# Side-chain replacements in a minibinder for a hydrogenase subunit D domain protein

The target is a bacterial F420-non-reducing hydrogenase iron-sulfur subunit D domain-containing protein.

Target sequence: MAEDEKNKNPEIVGFACSYCTFKASEMAGSLRMKYPEGVKLIQVPCSSRVDPAFVIKAIVEGADGVFVAGCHPGDCHFIKGNYYTRRKIAALKEMFNIFSMKEKLRLFWVSAAEARRFVEKVTDMYNDIKEKKNEG

Starting binder sequence: VNMKNLKKAMKQAKKALKKLAKDSDVPKKFKKMLKKAYKELKKLIKNPKTVTDAKKKIKKIIRPIANAFKRSKSKKDVTRKLMLIGYRLLEEL

Folding the sequences together gives this model.
Amino acid sequence: MAEDEKNKNPEIVGFACSYCTFKASEMAGSLRMKYPEGVKLIQVPCSSRVDPAFVIKAIVEGADGVFVAGCHPGDCHFIKGNYYTRRKIAALKEMFNIFSMKEKLRLFWVSAAEARRFVEKVTDMYNDIKEKKNEG
Amino acid sequence: VNMKNLKKAMKQAKKALKKLAKDSDVPKKFKKMLKKAYKELKKLIKNPKTVTDAKKKIKKIIRPIANAFKRSKSKKDVTRKLMLIGYRLLEEL
């Protein structure tokens, strides 16, 4: 039922760079750090390789939020990769803003060693989206 | 961002809007809105002022369509195509 869906936990799809953020998520698991089960990760070779069509498809198919996560600027295996990622996400956010969906998309910078940062970022996003979902 | 690239993106979006307006999967109600957006974008391509002004007008053209699709139970493929058109327009800004 539509009203019952307002009380369901959010589903979030995360595109995580293999070299950085995905490894941080693996470390979080190894350290038994918990984050919401509604956060589903998709491993990508680099954050710059995330096609905007994938982000749009995830939202259209029912995801309550999407994030893209990669290496910190300056730590990137590809020096210009973070620049292209920033541009793509900025344009996607503007498009989502037109659809009143600006808060459904986030960009995180999380290195492989930052398991706690990973957990905090995805938990914060989950809680923010859950709160908005209950208000609306 | 330069006006040449923005005009190229607007011409591509215009073509995509026209194609979407002819799509049999699009309800008749939305075809009218898509045709109106096509005409408004065609006018903007002819006489853009600044990149900033064009950006504002592009958002004004797209927003009514986005709101209507958001409120309706439109087919997912049509919504996806419209969002992708919007992204490609904004990518050049």
């Amino acid at each position: 039922m539509a009203e019952d869906e307002k009380n369901k936990n959010p589903e979030i799809v995360g595109f995580a760079c293999s070299y950085c953020t995905f490894k941080a998520s693996e470390m979080a698991g190894s350290l038994r750090m918990k984050y919401p089960e509604g956060v589903k990760l998709i491993q990508v070779p680099c954050s710059s390789r995330v096609d905007p069509a994938f982000v749009i498809k995830a939202i259209v198919e029912g995801a309550d939020g999407v994030f893209v996560a990669g290496c910190h600027p300056g730590d990137c295996h590809f020096i210009k990769g973070n620049y292209y990622t920033r541009r793509k996400i900025a344009a996607l956010k503007e498009m989502f803003n037109i659809f009143s969906m600006k808060e459904k998309l986030r960009l995180f910078w999380v290195s492989a060693a930052e398991a706690r940062r990973f957990v905090e970022k995805v938990t914060d996003m989950y809680n923010d989206i859950k709160e908005k979902k209950n208000e609306g | 961002v330069n006006m040449k690239n923005l005009k190229k993106a607007m011409k591509q979006a215009k073509k995509a809007l026209k194609k979407l307006a002819k799509d049999s999967d699009v309800p008749k109600k939305f075809k009218k809105m898509l045709k109106k957006a096509y005409k408004e974008l065609k006018k903007l391509i002819k006489n853009p002022k600044t990149v900033t002004d064009a950006k504002k007008k592009i958002k004004k053209i797209i927003r009514p369509i986005a709101n209507a699709f958001k409120r309706s139970k439109s087919k997912k493929d049509v919504t996806r195509k419209l969002m992708l058109i919007g992204y490609r327009l904004l990518e050049e800004l």

All structures and changes in binding described here come from prediction, not from measurement.

## 1. Arg80Phe

Arg80Phe, in binder helix 4, is expected to enhance affinity. Arginine touches only the target's Ile56, whereas phenylalanine also reaches Ala53, Lys57 and Val60. An aromatic ring probably suits this largely nonpolar helix face better than a charged group. The mutant becomes the working design.

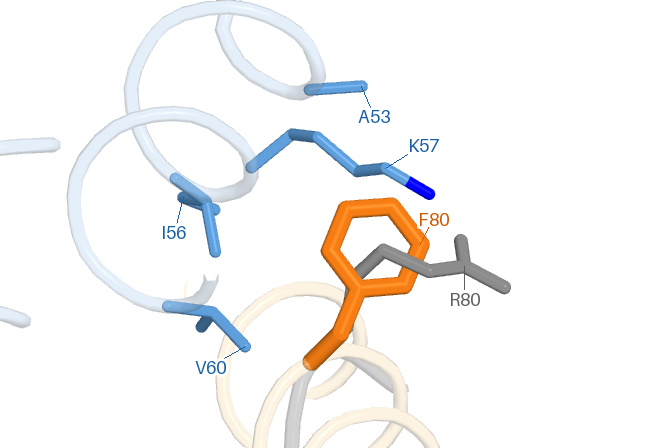
Arg80Phe, with the old side chain in gray, the new one in orange, and target residues Ala53, Ile56, Lys57 and Val60 in blue. These views use one predicted model apiece and draw its polar contacts as dashes; the text follows the consensus of the predictions, so the two can differ.

## 2. Ala66Val/Leu90Met

Ala66Val/Leu90Met underperforms in silico and is dropped. In helix 3, valine keeps alanine's contact with target Phe99 but loses Ile98. In helix 4, methionine adds target Ala91 and Ile98 to Glu94 and Met95. The binder's Lys70 also shifts its hydrogen bond from target Ser100 to the Phe99 backbone. Neither replacement can be blamed separately.

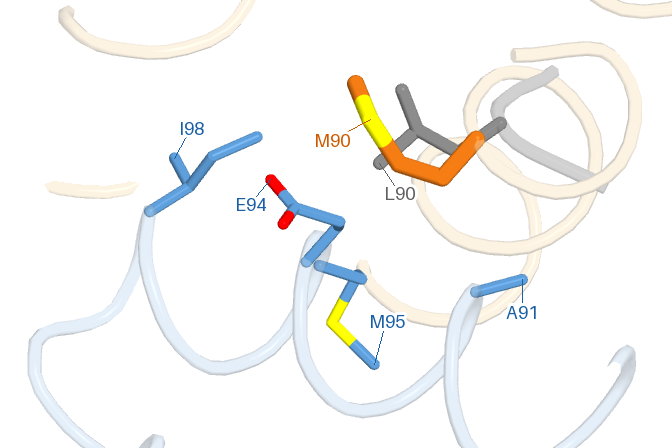
Leu90Met beside target Ala91, Glu94, Met95 and Ile98.

## 3. Ala66Gly

Ala66Gly leaves predicted affinity about the same. Alanine rests against target Ile98 and Phe99, while glycine only grazes Phe99, so the methyl group appears to contribute little here. The working design keeps alanine.

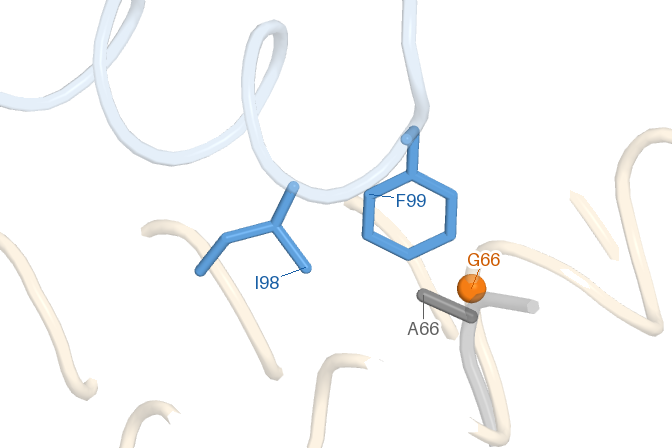
Ala66Gly with target Ile98 and Phe99.

## 4. Glu91Phe

Glu91Phe, near the end of helix 4, outperforms the working design in silico and is kept. Glutamate scarcely reaches target Ala91. Phenylalanine lies against target Arg87, Lys88 and Ala91, and its backbone hydrogen-bonds to Arg87. The long hydrocarbon stems of arginine and lysine plausibly give the ring a nonpolar surface. Elsewhere, binder Met83 gains contact with target Met101.

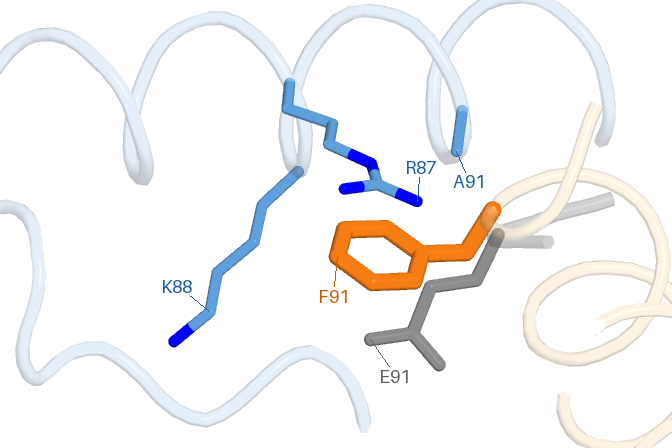
Glu91Phe next to target Arg87, Lys88 and Ala91.

## 5. Tyr87Val

Tyr87Val, in helix 4, is expected to reduce affinity, so tyrosine stays. Tyrosine sits among target Pro52, Lys88, Ala91 and Leu92. Valine gives up Lys88 and picks up Ile56 and Met95, while binder Phe91 loses target Ala91. Despite its new neighbors, the small branched side chain probably fills this space less well.

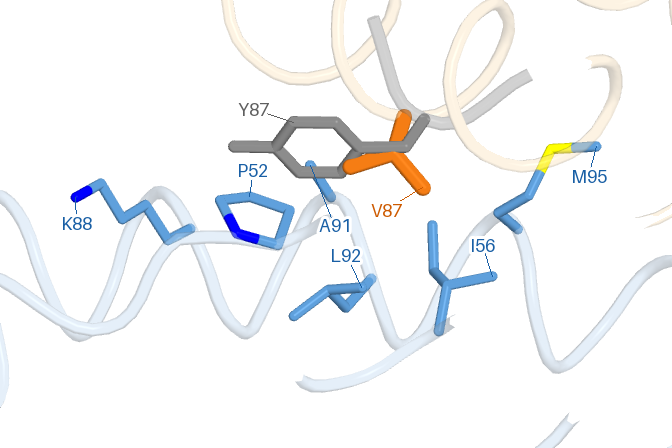
Tyr87Val among target Pro52, Ile56, Lys88, Ala91, Leu92 and Met95.

## 6. Glu92Lys

The helix 4 mutant Glu92Lys underperforms in silico. Glutamate forms a salt bridge with target Arg87, which lysine hardly contacts. Exchanging an attractive pair for like charges is the likely cost, and glutamate is retained.

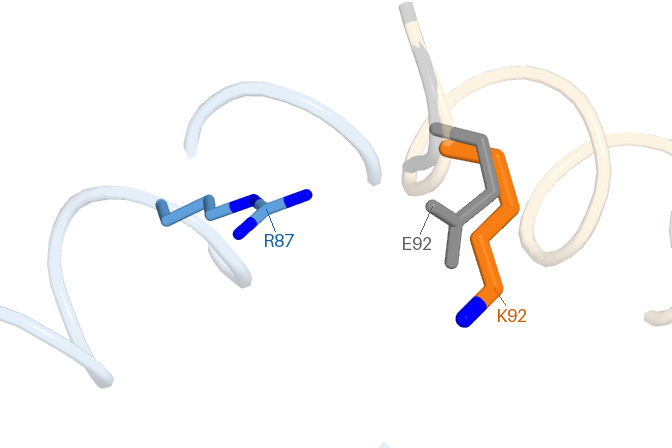
Glu92Lys and target Arg87.

## 7. Lys70Gln

With Lys70Gln in helix 3, computed affinity is essentially unchanged. Lysine touches and hydrogen-bonds to target Ser100; glutamine instead leans on Phe99 and bonds to its backbone. One polar contact seems to substitute for the other, and the replacement is not carried forward.

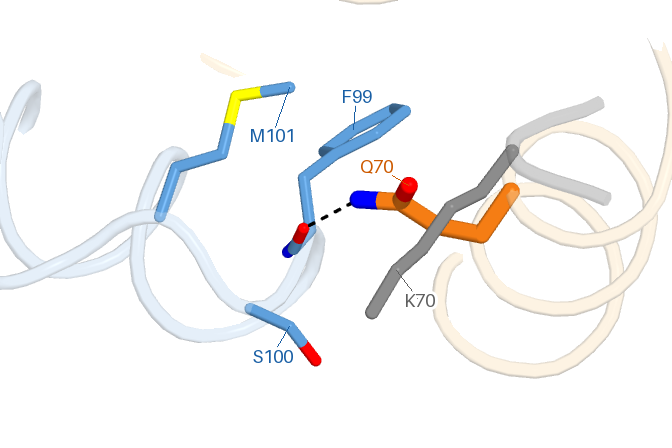
Lys70Gln near target Phe99, Ser100 and Met101.

## 8. Phe91Asp

Phe91Asp is expected to reduce affinity and is discarded. Aspartate preserves the backbone hydrogen bond to target Arg87 and forms salt bridges with Arg87 and Lys88, but the ring's packing against these residues and Ala91 disappears. Exposed salt bridges compete with water, which may explain why complementary charge fails to make up for lost nonpolar contact.

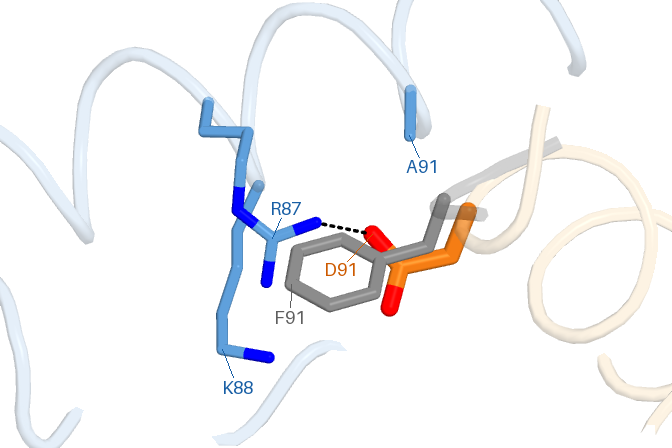
Phe91Asp with target Arg87, Lys88 and Ala91.

## 9. Leu90Ile/Phe91Glu

In silico, Leu90Ile/Phe91Glu underperforms, and neither replacement is kept. Isoleucine adds target Ala91 and Ile98 to leucine's contacts. Glutamate loses both the ring's packing and the backbone hydrogen bond to target Arg87. Because it reverses mutant 4, Phe91Glu is the likelier cause; the effect of isoleucine alone is unknown.

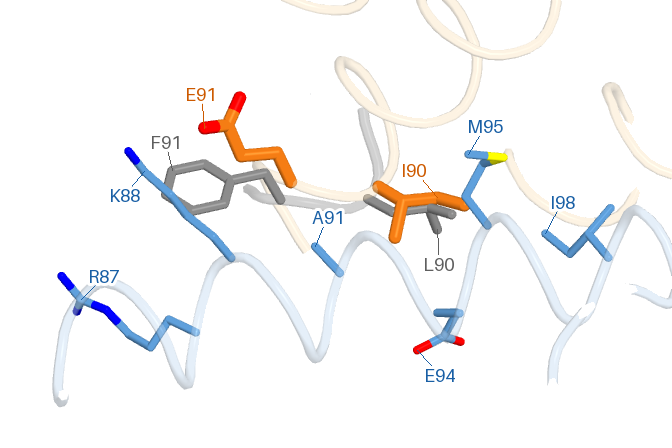
Leu90Ile/Phe91Glu facing target Arg87, Lys88, Ala91, Glu94, Met95 and Ile98.

## 10. Lys36Ala/Leu84Met

Lys36Ala/Leu84Met is expected to enhance affinity, and both replacements join the working design. Position 36, in helix 2, makes no lasting target contact with either side chain. In helix 4, methionine meets target Ala53 and Ile56 just as leucine does. The contacts do not explain the gain or show which replacement produces it.

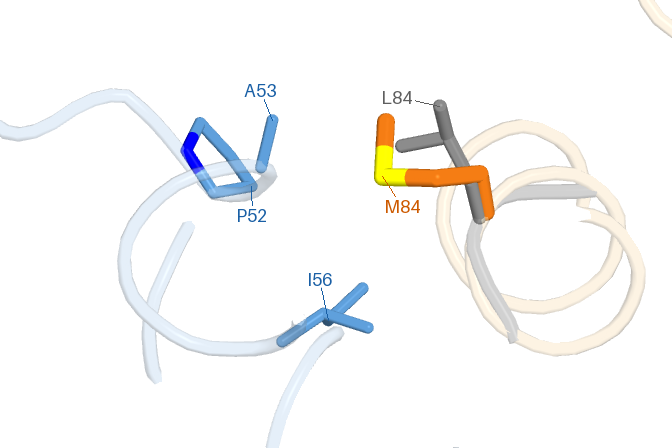
Leu84Met alongside target Pro52, Ala53 and Ile56.

## 11. Ala66Tyr/Lys76Gln

Ala66Tyr/Lys76Gln underperforms in silico and is set aside. Tyrosine keeps target Ile98 but loses Phe99. In helix 4, glutamine still touches target Val60 and bonds to its backbone, but lysine's salt bridge to Glu61 is gone. Binder Ile62 also leaves target Ile98. Crowding at position 66, the missing charge, or both could be responsible.

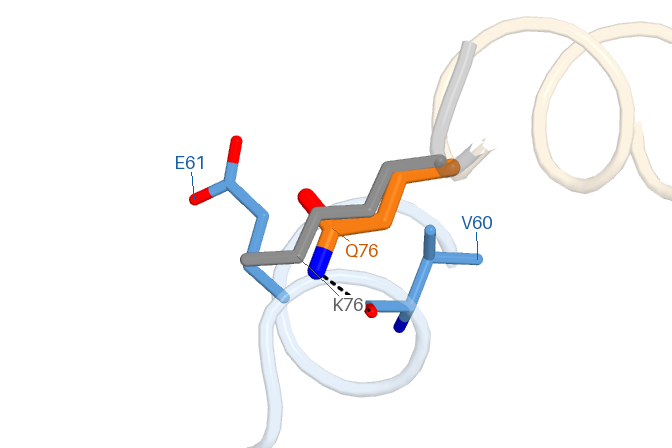
Lys76Gln with target Val60 and Glu61.

## 12. Tyr87His

Tyr87His is expected to reduce affinity and is not adopted. Histidine retains target Pro52, Ala91 and Leu92, and trades packing against Lys88 for a hydrogen bond to its backbone. As with valine, binder Met83 loses target Met101. The smaller, more polar ring may fit this site less fully than tyrosine.

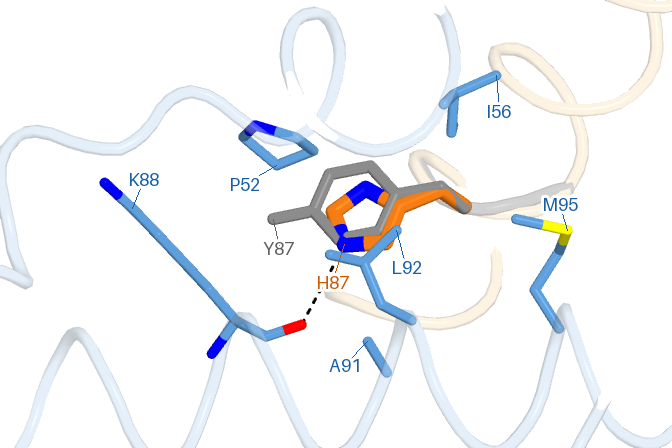
Tyr87His amid target Pro52, Ile56, Lys88, Ala91, Leu92 and Met95.

## 13. Lys59Arg

Lys59Arg, in helix 3, makes no appreciable difference in silico. Both side chains form a salt bridge with target Glu94, although only lysine also packs against it. Either positive group appears adequate, and lysine remains.

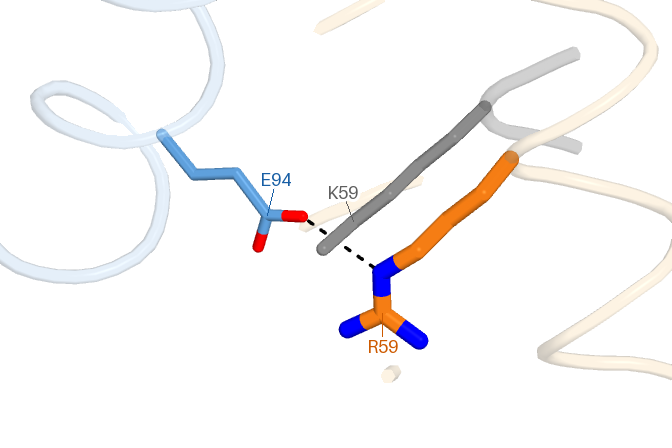
Lys59Arg opposite target Glu94.

## 14. Ile62Val

Shortening a helix 3 side chain with Ile62Val is expected to reduce affinity. Both residues contact target Ile98, but valine, one carbon smaller, may do so less snugly. Binder Lys59 also stops packing against target Glu94, while binder Phe69 gains target Phe99. Isoleucine stays.

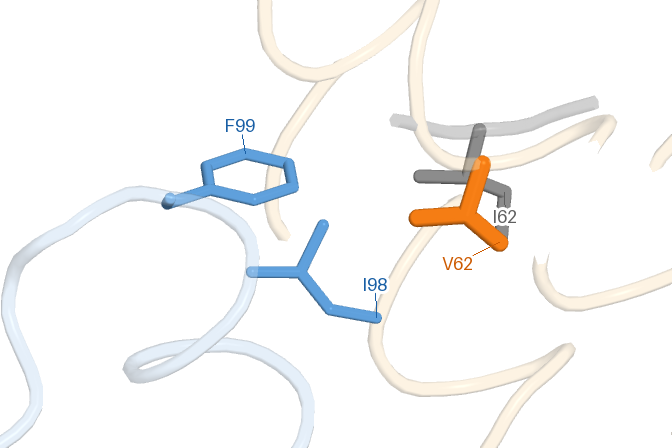
Ile62Val beside target Ile98 and Phe99.

## 15. Ala66Tyr/Lys70Leu

The double mutant Ala66Tyr/Lys70Leu underperforms in silico and is dropped. Tyrosine keeps alanine's contacts with target Ile98 and Phe99. Leucine touches Phe99 but cannot make lysine's hydrogen bond to target Ser100. Binder Ile62 loses target Ile98, as in mutant 11, hinting that tyrosine disturbs nearby packing, though neither replacement is tested alone.

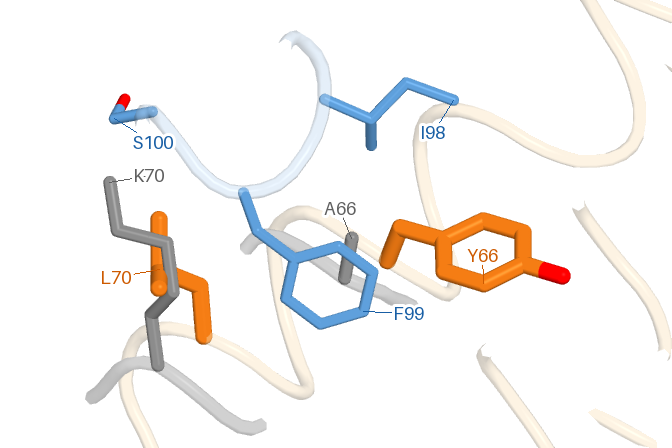
Ala66Tyr/Lys70Leu with target Ile98, Phe99 and Ser100.

## 16. Thr79Ala

Thr79Ala, in helix 4, outperforms the working design in silico and is carried forward. Neither side chain does more than brush target Val60. Elsewhere, binder Phe69 gains contact with target Phe99 and Met101, while binder Lys59 loses its packing against target Glu94. The benefit may be indirect, with the smaller residue letting Phe69 settle against the target.

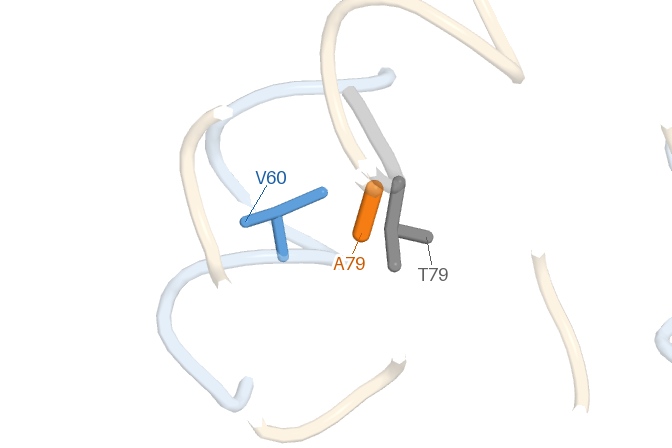
Thr79Ala near target Val60.

## 17. Ala13Ser

Predicted affinity holds steady with Ala13Ser. This helix 1 position has no persistent target contact before or after, consistent with the neutral result. The working design is unchanged.

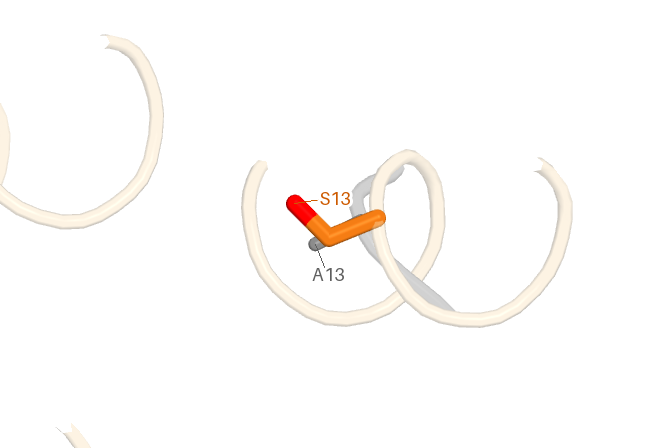
Ala13Ser, with no target residue near enough to show.

## 18. Ala66Gly/Tyr87Phe

Ala66Gly/Tyr87Phe is expected to reduce affinity sharply and is rejected. Glycine loses target Ile98 and only skims Phe99, while phenylalanine keeps tyrosine's contacts with target Pro52, Ala91 and Leu92. Since Ala66Gly alone is neutral in an earlier working design, suspicion falls on the missing tyrosine hydroxyl or on the combination. The contacts do not account for so large a drop.

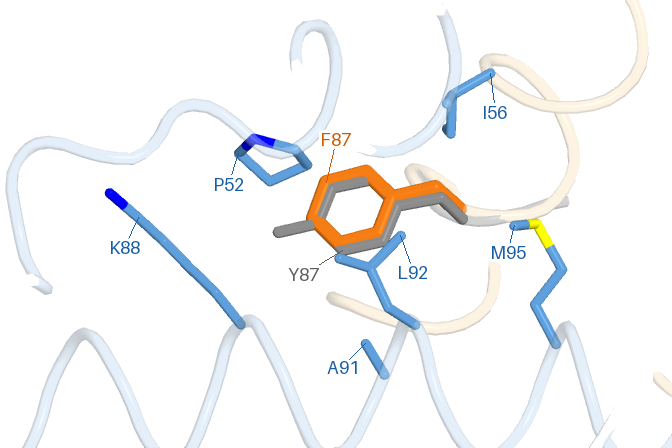
Tyr87Phe among target Pro52, Ile56, Lys88, Ala91, Leu92 and Met95.

## The final design

The best design combines Lys36Ala/Thr79Ala/Arg80Phe/Leu84Met/Glu91Phe. It outperforms the starting binder in silico by a wide margin, and its interface is modelled with confidence.

Final binder sequence: VNMKNLKKAMKQAKKALKKLAKDSDVPKKFKKMLKAAYKELKKLIKNPKTVTDAKKKIKKIIRPIANAFKRSKSKKDVAFKLMMIGYRLLFEL

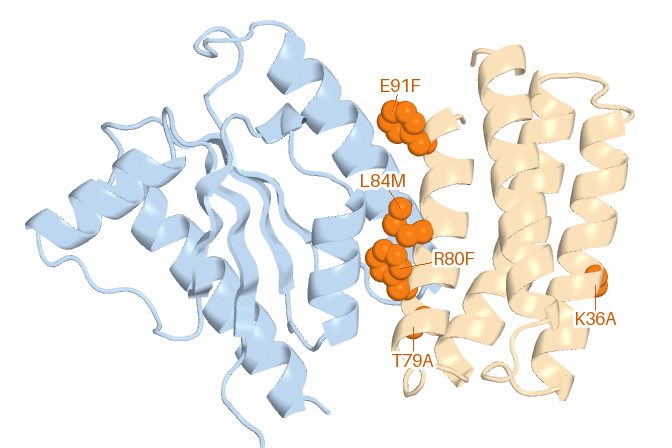
The final complex, with the target in pale blue, the binder in pale orange, and side chains that differ from the start as orange spheres.

## What the predictions favor

The predictions favor a binder whose helix 4 presents large nonpolar and aromatic side chains. Phe80 and Met84 cover target Ala53 and Ile56, while Met83 and Leu90 meet the surface around target Met95. Binder position 87 does best with tyrosine among the residues tried, and position 91 prefers phenylalanine to an acid despite its basic neighbors. Alanine is favored over threonine at position 79. From helix 3, Ile62, a small residue at 66 and Phe69 together cover target Ile98, Phe99 and Met101.

Around this core, the modelled binder pairs Glu92 with target Arg87, a basic residue at 59 with target Glu94, and Lys76 with target Glu61. Position 70 accepts either lysine or glutamine as a hydrogen-bond partner.

The predictions argue against smaller side chains at binder positions 62 and 87, acids at 91 and charge reversal at 92. Bulk at 66 and loss of the hydroxyl at 87 also look unfavorable, although that evidence comes only from double mutants.